Researcher: The target is a CheW-like domain-containing protein from Salinivirgaceae: MTILQHSISVLNYKLGKEILAVNVANVLEVLRNEGVTPIPRSENFVRGIVQFRGEIITVIDFSEKLNLYNNEPTTGKVVIVFNIETPDHSFKVGILADDVMAVENIQPNDIKQVDEITHYYNPEYLEGVVNINDQFVIVLDINKVFSHKEIELIQSVTNEKQ

The starting binder is a nanobody, numbered sequentially along its chain: QVQLVESGGGVVQPGRSLRLSCAASGSSFREHFMGWYRQAPGKQRELVASIFIEIDYINYADSVKGRFTISRDNSKNTMYLQMNSLKPEDTAVYYCYALYSLEEGPDGGPLELYWGQGTQVTVSS

Structure prediction before any mutation:
């Protein structure tokens, strides 16, 4: 009998008091934030742009996007660069974070629904919670975080500066 | 394909030091994150230290802060864990891990996680 282990590898990162986890398959790089170039924006969560490997990437303040009550503001010490895949779009985006913590393998069956957490997070992109070293880690599907309108905004900023 | 090989484990008395090595070999690749986990008998695997290559940022478990130091030698494609002031509770199999992109070019490819086979560290009085 072969025991088949279907784990997913996640990057854990800190955003205020929250620890979030996203699939490493969406991560292209982690950068030190050495200066985000501000741009005019229609949404509070857009911080500006950075240059990444010869490209211009829109940078998002995730704590503003998630609108978490009583969450501490991000220090923005790092930028995590994601490749986002949706049925209609494939694009790169930078996300501000306070810290990167670990790369973990987790089993999907270890992801639990916690009523208090699911009350505050949109269930469309919330996979659930896993407990690692007595800390709750919020598991997100980063591909589902952005709406169609938000994706168009992100891409329009990137395309204008290219 | 990337292979990770740990070395440097052994048996030491409490208060002594060991230095573990993790050598990477294989296909062309870009390193992103590297680190060490350990697993004691009957316990779950726990993070010891990690290094984020691009930002030269290092993270340690609270239980090892001030005693362990992670470092890299890019010329040898090798990561090290210097373990000072060893305690019996540090006894475990130590595994290195690395997160690599196997595709080359400006965007790279998806990241993949690789593990070594482990090296035993025993601290006994």
């Amino acid at each position: 009998m072969t025991i088949l282990q279907h784990s997913i590898s996640v990057l854990n990162y800190k955003l205020g008091k929250e620890i979030l986890a996203v699939n490493v398959a969406n991560v292209l790089e982690v950068l030190r934030n050495e200066g985000v170039t501000p741009i005019p924006r229609s949404e509070n969560f857009v911080r500006g742009i950075v240059q990444f490997r010869g490209e211009i990437i829109t940078v998002i303040d995730f704590s503003e996007k998630l609108n978490l009550y009583n969450n501490e503001p991000t220090t923005g010490k790092v930028v995590i660069v994601f490749n986002i895949e949706t049925p209609d779009h494939s694009f790169k985006v930078g996300i501000l974070a306070d810290d990167v913590m670990a790369v973990e393998n987790i089993q999907p069956n270890d992801i639990k629904q916690v009523d208090e957490i699911t009350h505050y997070y949109n269930p469309e992109y919330l996979e659930g919670v896993v407990n690692i070293n007595d800390q709750f880690v919020i598991v997100l599907d980063i591909n589902k975080v952005f709406s169609h309108k938000e994706i168009e905004l992100i891409q329009s900023v990137t395309n204008e500066k290219q | 394909q990337v292979q990770l090989v740990e070395s440097g484990g052994g048996v030491v008395q409490p208060g002594r030091s060991l230095r573990l090595s993790c050598a990477a070999s294989g296909s062309s690749f870009r390193e992103h994150f590297m680190g060490w986990y350990r697993q004691a008998p009957g316990k779950q695997r726990e993070l010891v230290a990690s290094i984020f290559i691009e930002i030269d940022y290092i993270n340690y478990a609270d239980s090892v802060k001030g005693r362990f130091t992670i470092s890299r030698d890019n010329s040898k494609n090798t990561m090290y864990l210097q373990m000072n002031s060893l305690k019996p509770e540090d006894t475990a199999v130590y595994y290195c891990y690395a997160l690599y992109s196997l595709e080359e070019g400006p965007d790279g490819g998806p990241l993949e996680l690789y593990w070594g086979q482990g090296t035993q560290v025993t601290v006994s009085s």

Modeller: Every structure here, and every gain, loss or tie in binding, is computed rather than measured.

Researcher: The first round makes F52G in the binder's CDR2, with Y97Q and G108N in CDR3. What's the predicted effect on binding?

Modeller: Negative, so the starting design stays. Binder F52 rests against target V100, while Y97 and G108 only graze the target. The variant cannot be placed reliably. Losing the ring may matter, but no replacement is isolated.

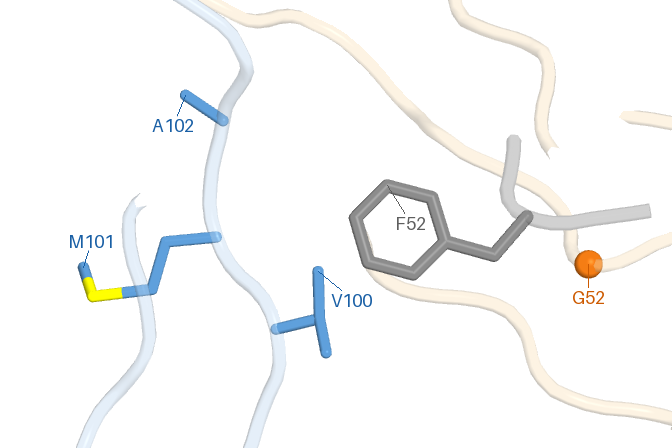
F52G beside target V100, M101 and A102, with the old side chain gray, the new one orange and target residues blue. Throughout, dashed lines are the polar contacts of just the one model drawn; the text counts only contacts that most of the models share.

Researcher: Does G109I, in CDR3, enhance binding?

Modeller: Yes, greatly, by prediction, and it becomes the best design so far. The glycine brushes target L28, and the isoleucine has no consistent partner. Meanwhile, binder F52 takes over target L11 and V30 from F33, which gains target A102. The branched residue may restrict the loop's shape, though its own contacts don't explain the gain.

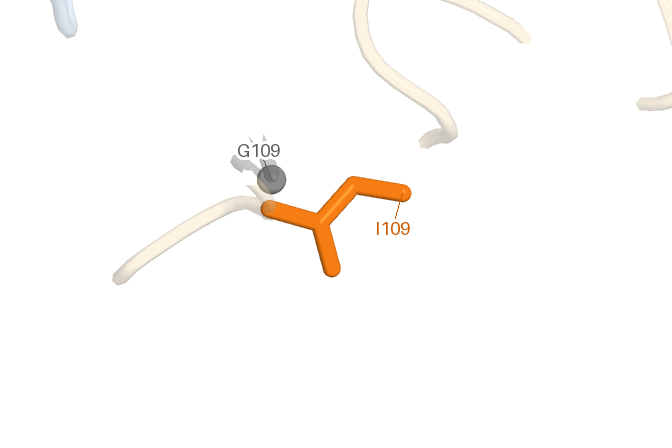
G109I, with no target residue near enough to draw.

Researcher: What's the expected outcome of E54G in CDR2, with P106G and D107I in CDR3?

Modeller: Likely much impaired relative to the best design so far, with no dependable pose. The replacements remove binder E54's like-charge clash with target E29, but also binder D107's salt bridge to target K92. Binder P106 has no lasting contact to lose, though new glycines could loosen the loops.

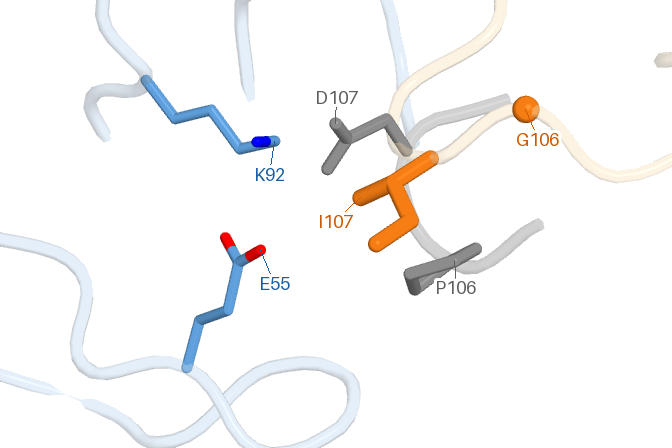
D107I and P106G, with target E55 and K92.

Researcher: How do H32Y in CDR1, Y57E in CDR2 and L111W in CDR3 change affinity?

Modeller: They are predicted to lower it sharply, and are dropped. Binder Y32 trades a hydrogen bond to target E29 for packing, and W111 trades leucine's packing for a bond to target V27's backbone. Binder Y57 hydrogen-bonds to target D99, whereas glutamate puts a negative charge beside it, plausibly a cost despite a new salt bridge to target R32.

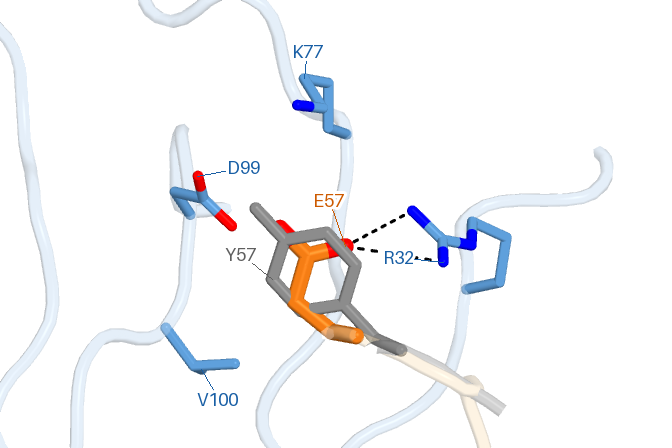
Y57E, with target R32, K77, D99 and V100.

Researcher: What effect do E54S and Y57K in CDR2, with P110G in CDR3, have?

Modeller: Positive, in the prediction, and all three join G109I in the best design so far. Binder S54 hydrogen-bonds to target E29, replacing the like-charge pairing. K57 forms a salt bridge with target D99 and bonds to V100's backbone. Binder G110 gives up proline's packing against target A25, while neighbouring L111 gains a backbone hydrogen bond with target V24. A better charge match probably contributes, but the credit can't be divided.

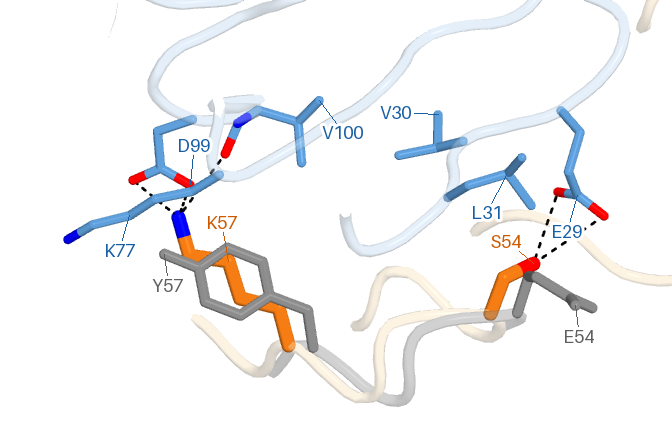
Y57K and E54S, with target E29, V30, D99 and V100.

Researcher: Do L102I, P106G and L111K, all in CDR3, enhance binding?

Modeller: No, they reduce predicted binding and are set aside. Binder position 102 makes no persistent contact either way, and G106 gains a backbone bond to target R53. Binder L111 nestles against target V24 and V27 and pairs with their backbones. Lysine keeps only a bond to V27's backbone, making it a suspect.

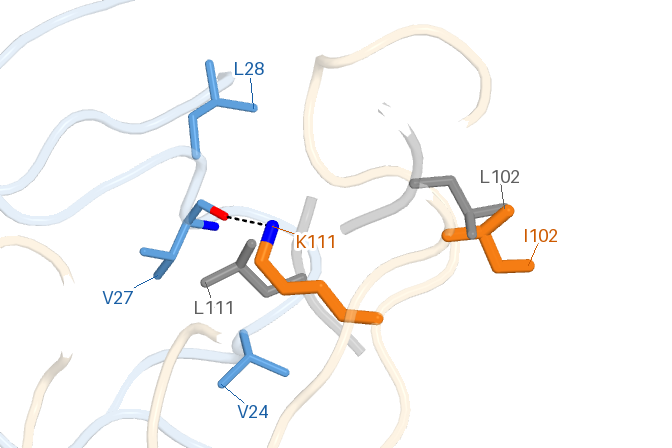
L111K and L102I, with target V24, V27 and L28.

Researcher: What should we expect from N59F in CDR2, with D107F and L111Y in CDR3?

Modeller: Binding is likely far poorer than for the best design so far, and the pose is unreliable. Binder N59 only skims target M101, but the other rings replace the aspartate that pairs with target K92 and the leucine against target V24 and V27. Either could be costly.

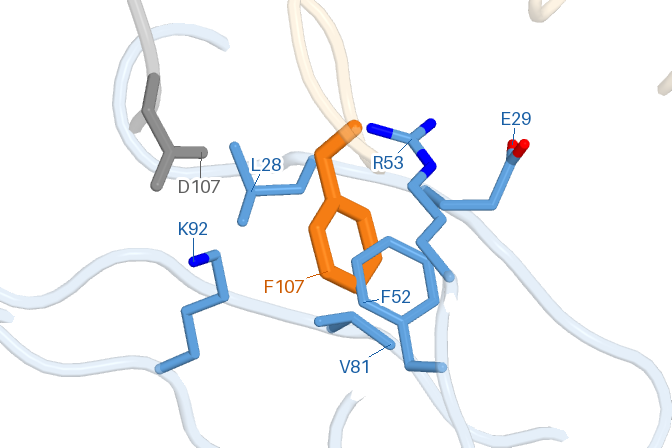
D107F laid onto the earlier design's pose, near target L28, R53 and K92.

Researcher: How do F33Y in CDR1, S54T in CDR2 and L111M in CDR3 change affinity?

Modeller: They are expected to leave it about unchanged, so none is kept. Binder Y33 still meets target V103, and T54 hydrogen-bonds to target V30's backbone instead of E29. Binder M111 preserves leucine's packing and backbone pairing and also reaches target E29, suggesting that a flexible hydrophobic chain fits here.

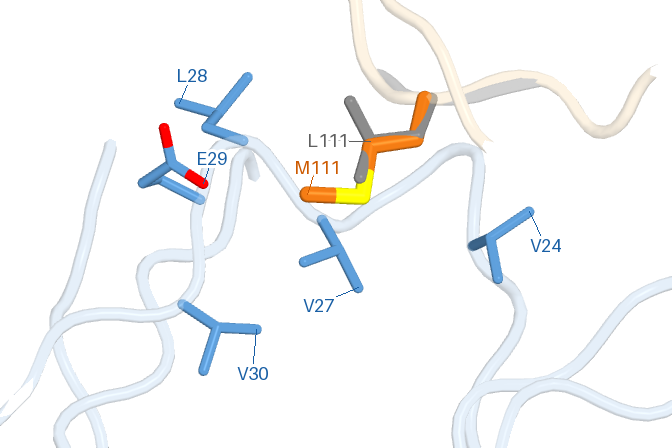
L111M, with target V24, V27 and E29.

Researcher: What's the effect of N59F with the CDR3 replacements L99F and G108N?

Modeller: Strongly negative, as modelled, so the best design so far stands. Binder positions 59 and 108 keep their contacts. F99 retains leucine's hold on target V24 and V103 and adds S9, but binder L113 loses target S9 and V103. The ring may crowd its neighbour out.

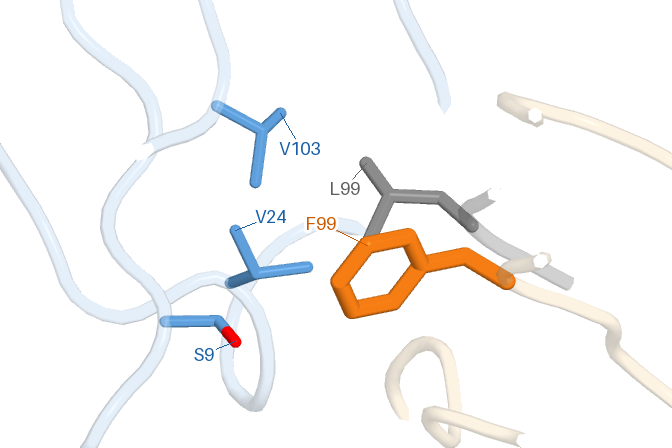
L99F, with target S9, V24 and V103.

Researcher: Does L111K alone enhance binding?

Modeller: No, it is predicted to weaken it and is not kept. Again, packing against target V24 and V27 disappears, along with the backbone bond to V24. A charged side chain seems ill suited to these valines, and could account for the earlier loss with L102I and P106G.

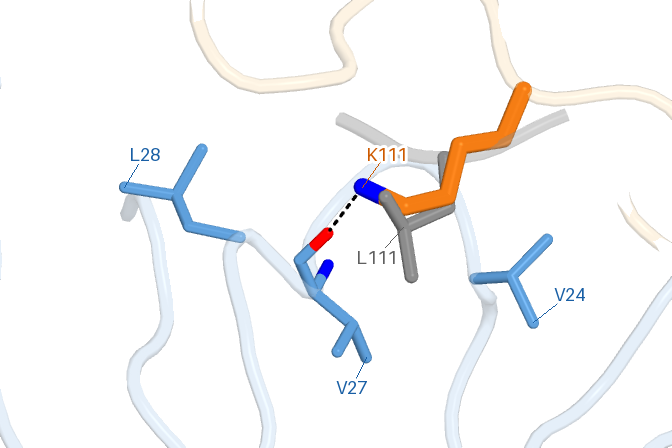
L111K, with target V24, V27 and L28.

Researcher: What's the expected outcome of G108P, in CDR3?

Modeller: Likely comparable to the best design so far, which stays. The glycine's backbone hydrogen-bonds to target N83, while proline instead leans on target L28 and K92. The exchange appears roughly even.

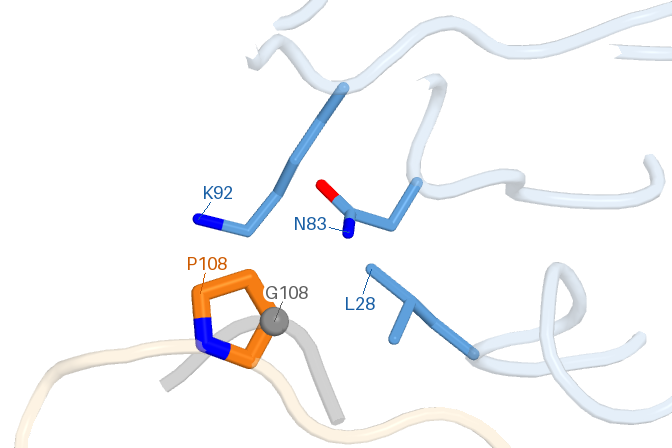
G108P, with target L28, N83 and K92.

Researcher: How do D56E in CDR2, with D107I and L111G in CDR3, change affinity?

Modeller: Predicted affinity falls steeply, so they are discarded. Binder position 56 loses only a faint touch on target R32, but I107 forfeits the salt bridge to target K92. Binder G111 still pairs with the backbone of target V24 and V27, adding A25, yet has no side chain to cover the valines. Backbone bonds apparently cannot make up for the combined losses.

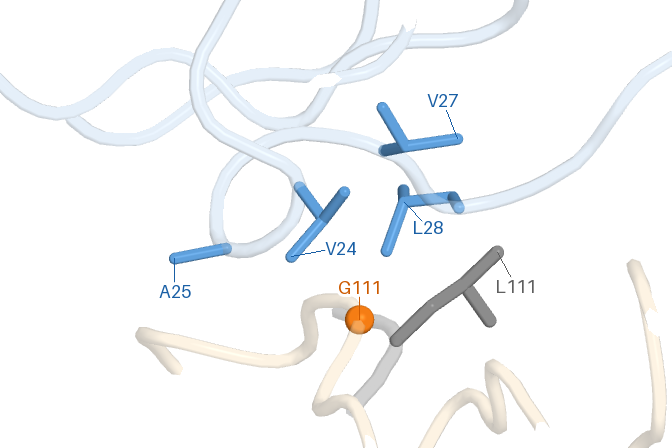
L111G, with target V24, A25, V27 and L28.

Researcher: What's the effect of F33A, in CDR1?

Modeller: Positive, by computation, and it joins the best design so far. The phenylalanine sits against target V103, which alanine hardly reaches. Binder L113 gains contact with target E104, while binder Y97 loses its bond to target V103's backbone. Less bulk may help neighbours settle, though the contacts offer no clear explanation.

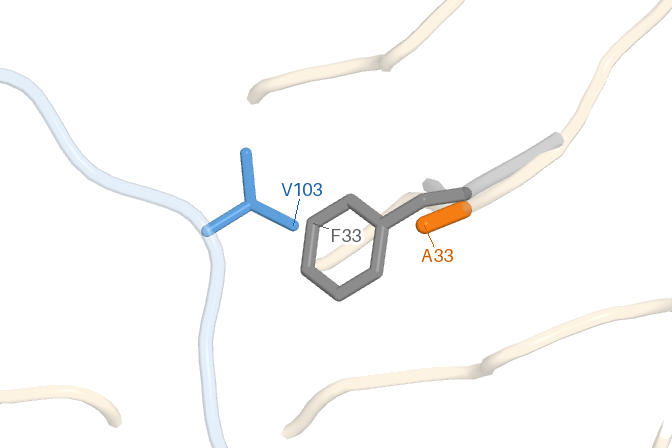
F33A, with target V103.

Researcher: Does F52W, in CDR2, enhance binding?

Modeller: No, predicted binding is essentially unaltered, and phenylalanine stays. It covers target L11 and V100 through V103. Tryptophan keeps much of that, adds V30 and hydrogen-bonds to M101's backbone, but binder L99 loses target V103. This largely hydrophobic patch seems to accept either ring.

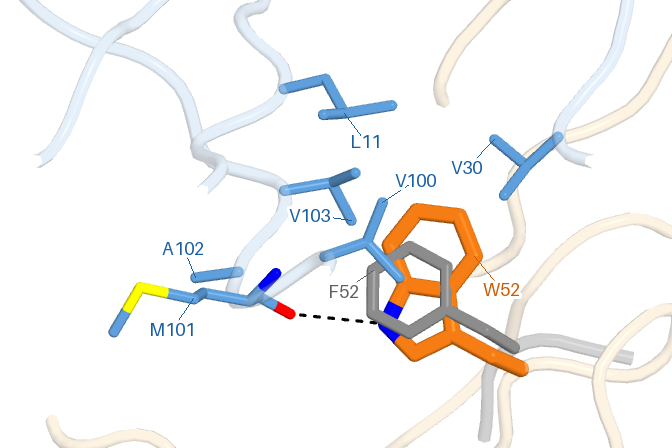
F52W, with target L11, V30, V100, M101 and V103.

Researcher: What's the expected outcome of L99Y, in CDR3?

Modeller: Likely much impaired relative to the best design so far, so leucine stays. Tyrosine still touches target V24 and V103, but binder L111 loses its backbone pairing with target V24 and V27, and binder G108 its bond to target N83. As with phenylalanine, a ring here seems to disturb the rest of CDR3.

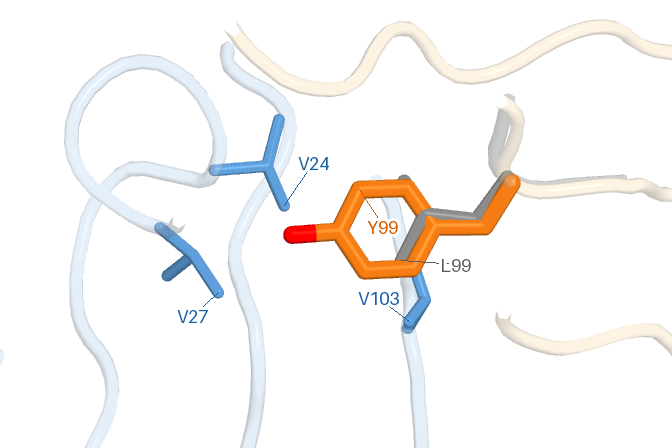
L99Y, with target V24, V27 and V103.

Researcher: Which design is best overall?

Modeller: The one carrying F33A, E54S, Y57K, G109I and P110G, predicted to bind far better than the start, with a confidently modelled interface: QVQLVESGGGVVQPGRSLRLSCAASGSSFREHAMGWYRQAPGKQRELVASIFISIDKINYADSVKGRFTISRDNSKNTMYLQMNSLKPEDTAVYYCYALYSLEEGPDGIGLELYWGQGTQVTVSS

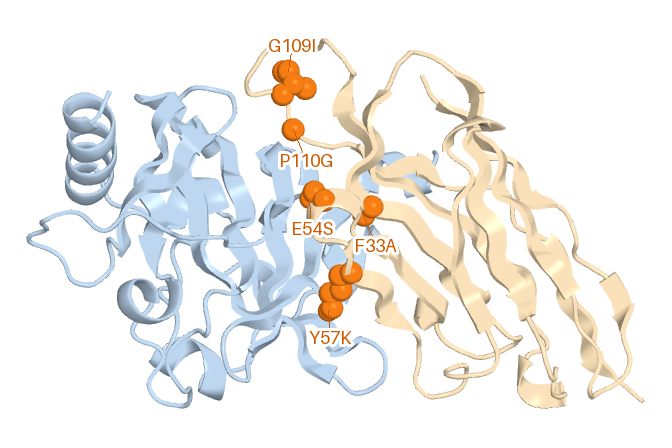
The final complex, with the target pale blue, the binder pale orange and side chains that differ from the start as orange spheres.

Researcher: What does this target want from a binder?

Modeller: The predictions favor hydrophobic cover flanked by matched polar groups. Binder position 52 suits phenylalanine or tryptophan over target L11 and V100 through V103, while binder I55 lies along target V30 to R32. Binder leucines 99, 111 and 113 cover target V24, V27 and V103, with 111 also pairing backbone to backbone. Alanine is favored at binder 33, and isoleucine at 109, apparently for indirect reasons.

On evidence from combined replacements, the predictions also favor a small hydroxyl side chain at binder 54 by target E29, lysine at binder 57 by target D99, and aspartate at binder 107 by target K92. They argue against rings at binder 99 and lysine at 111, and more tentatively against acids at 54 or 57 and hydrophobic replacements at 107.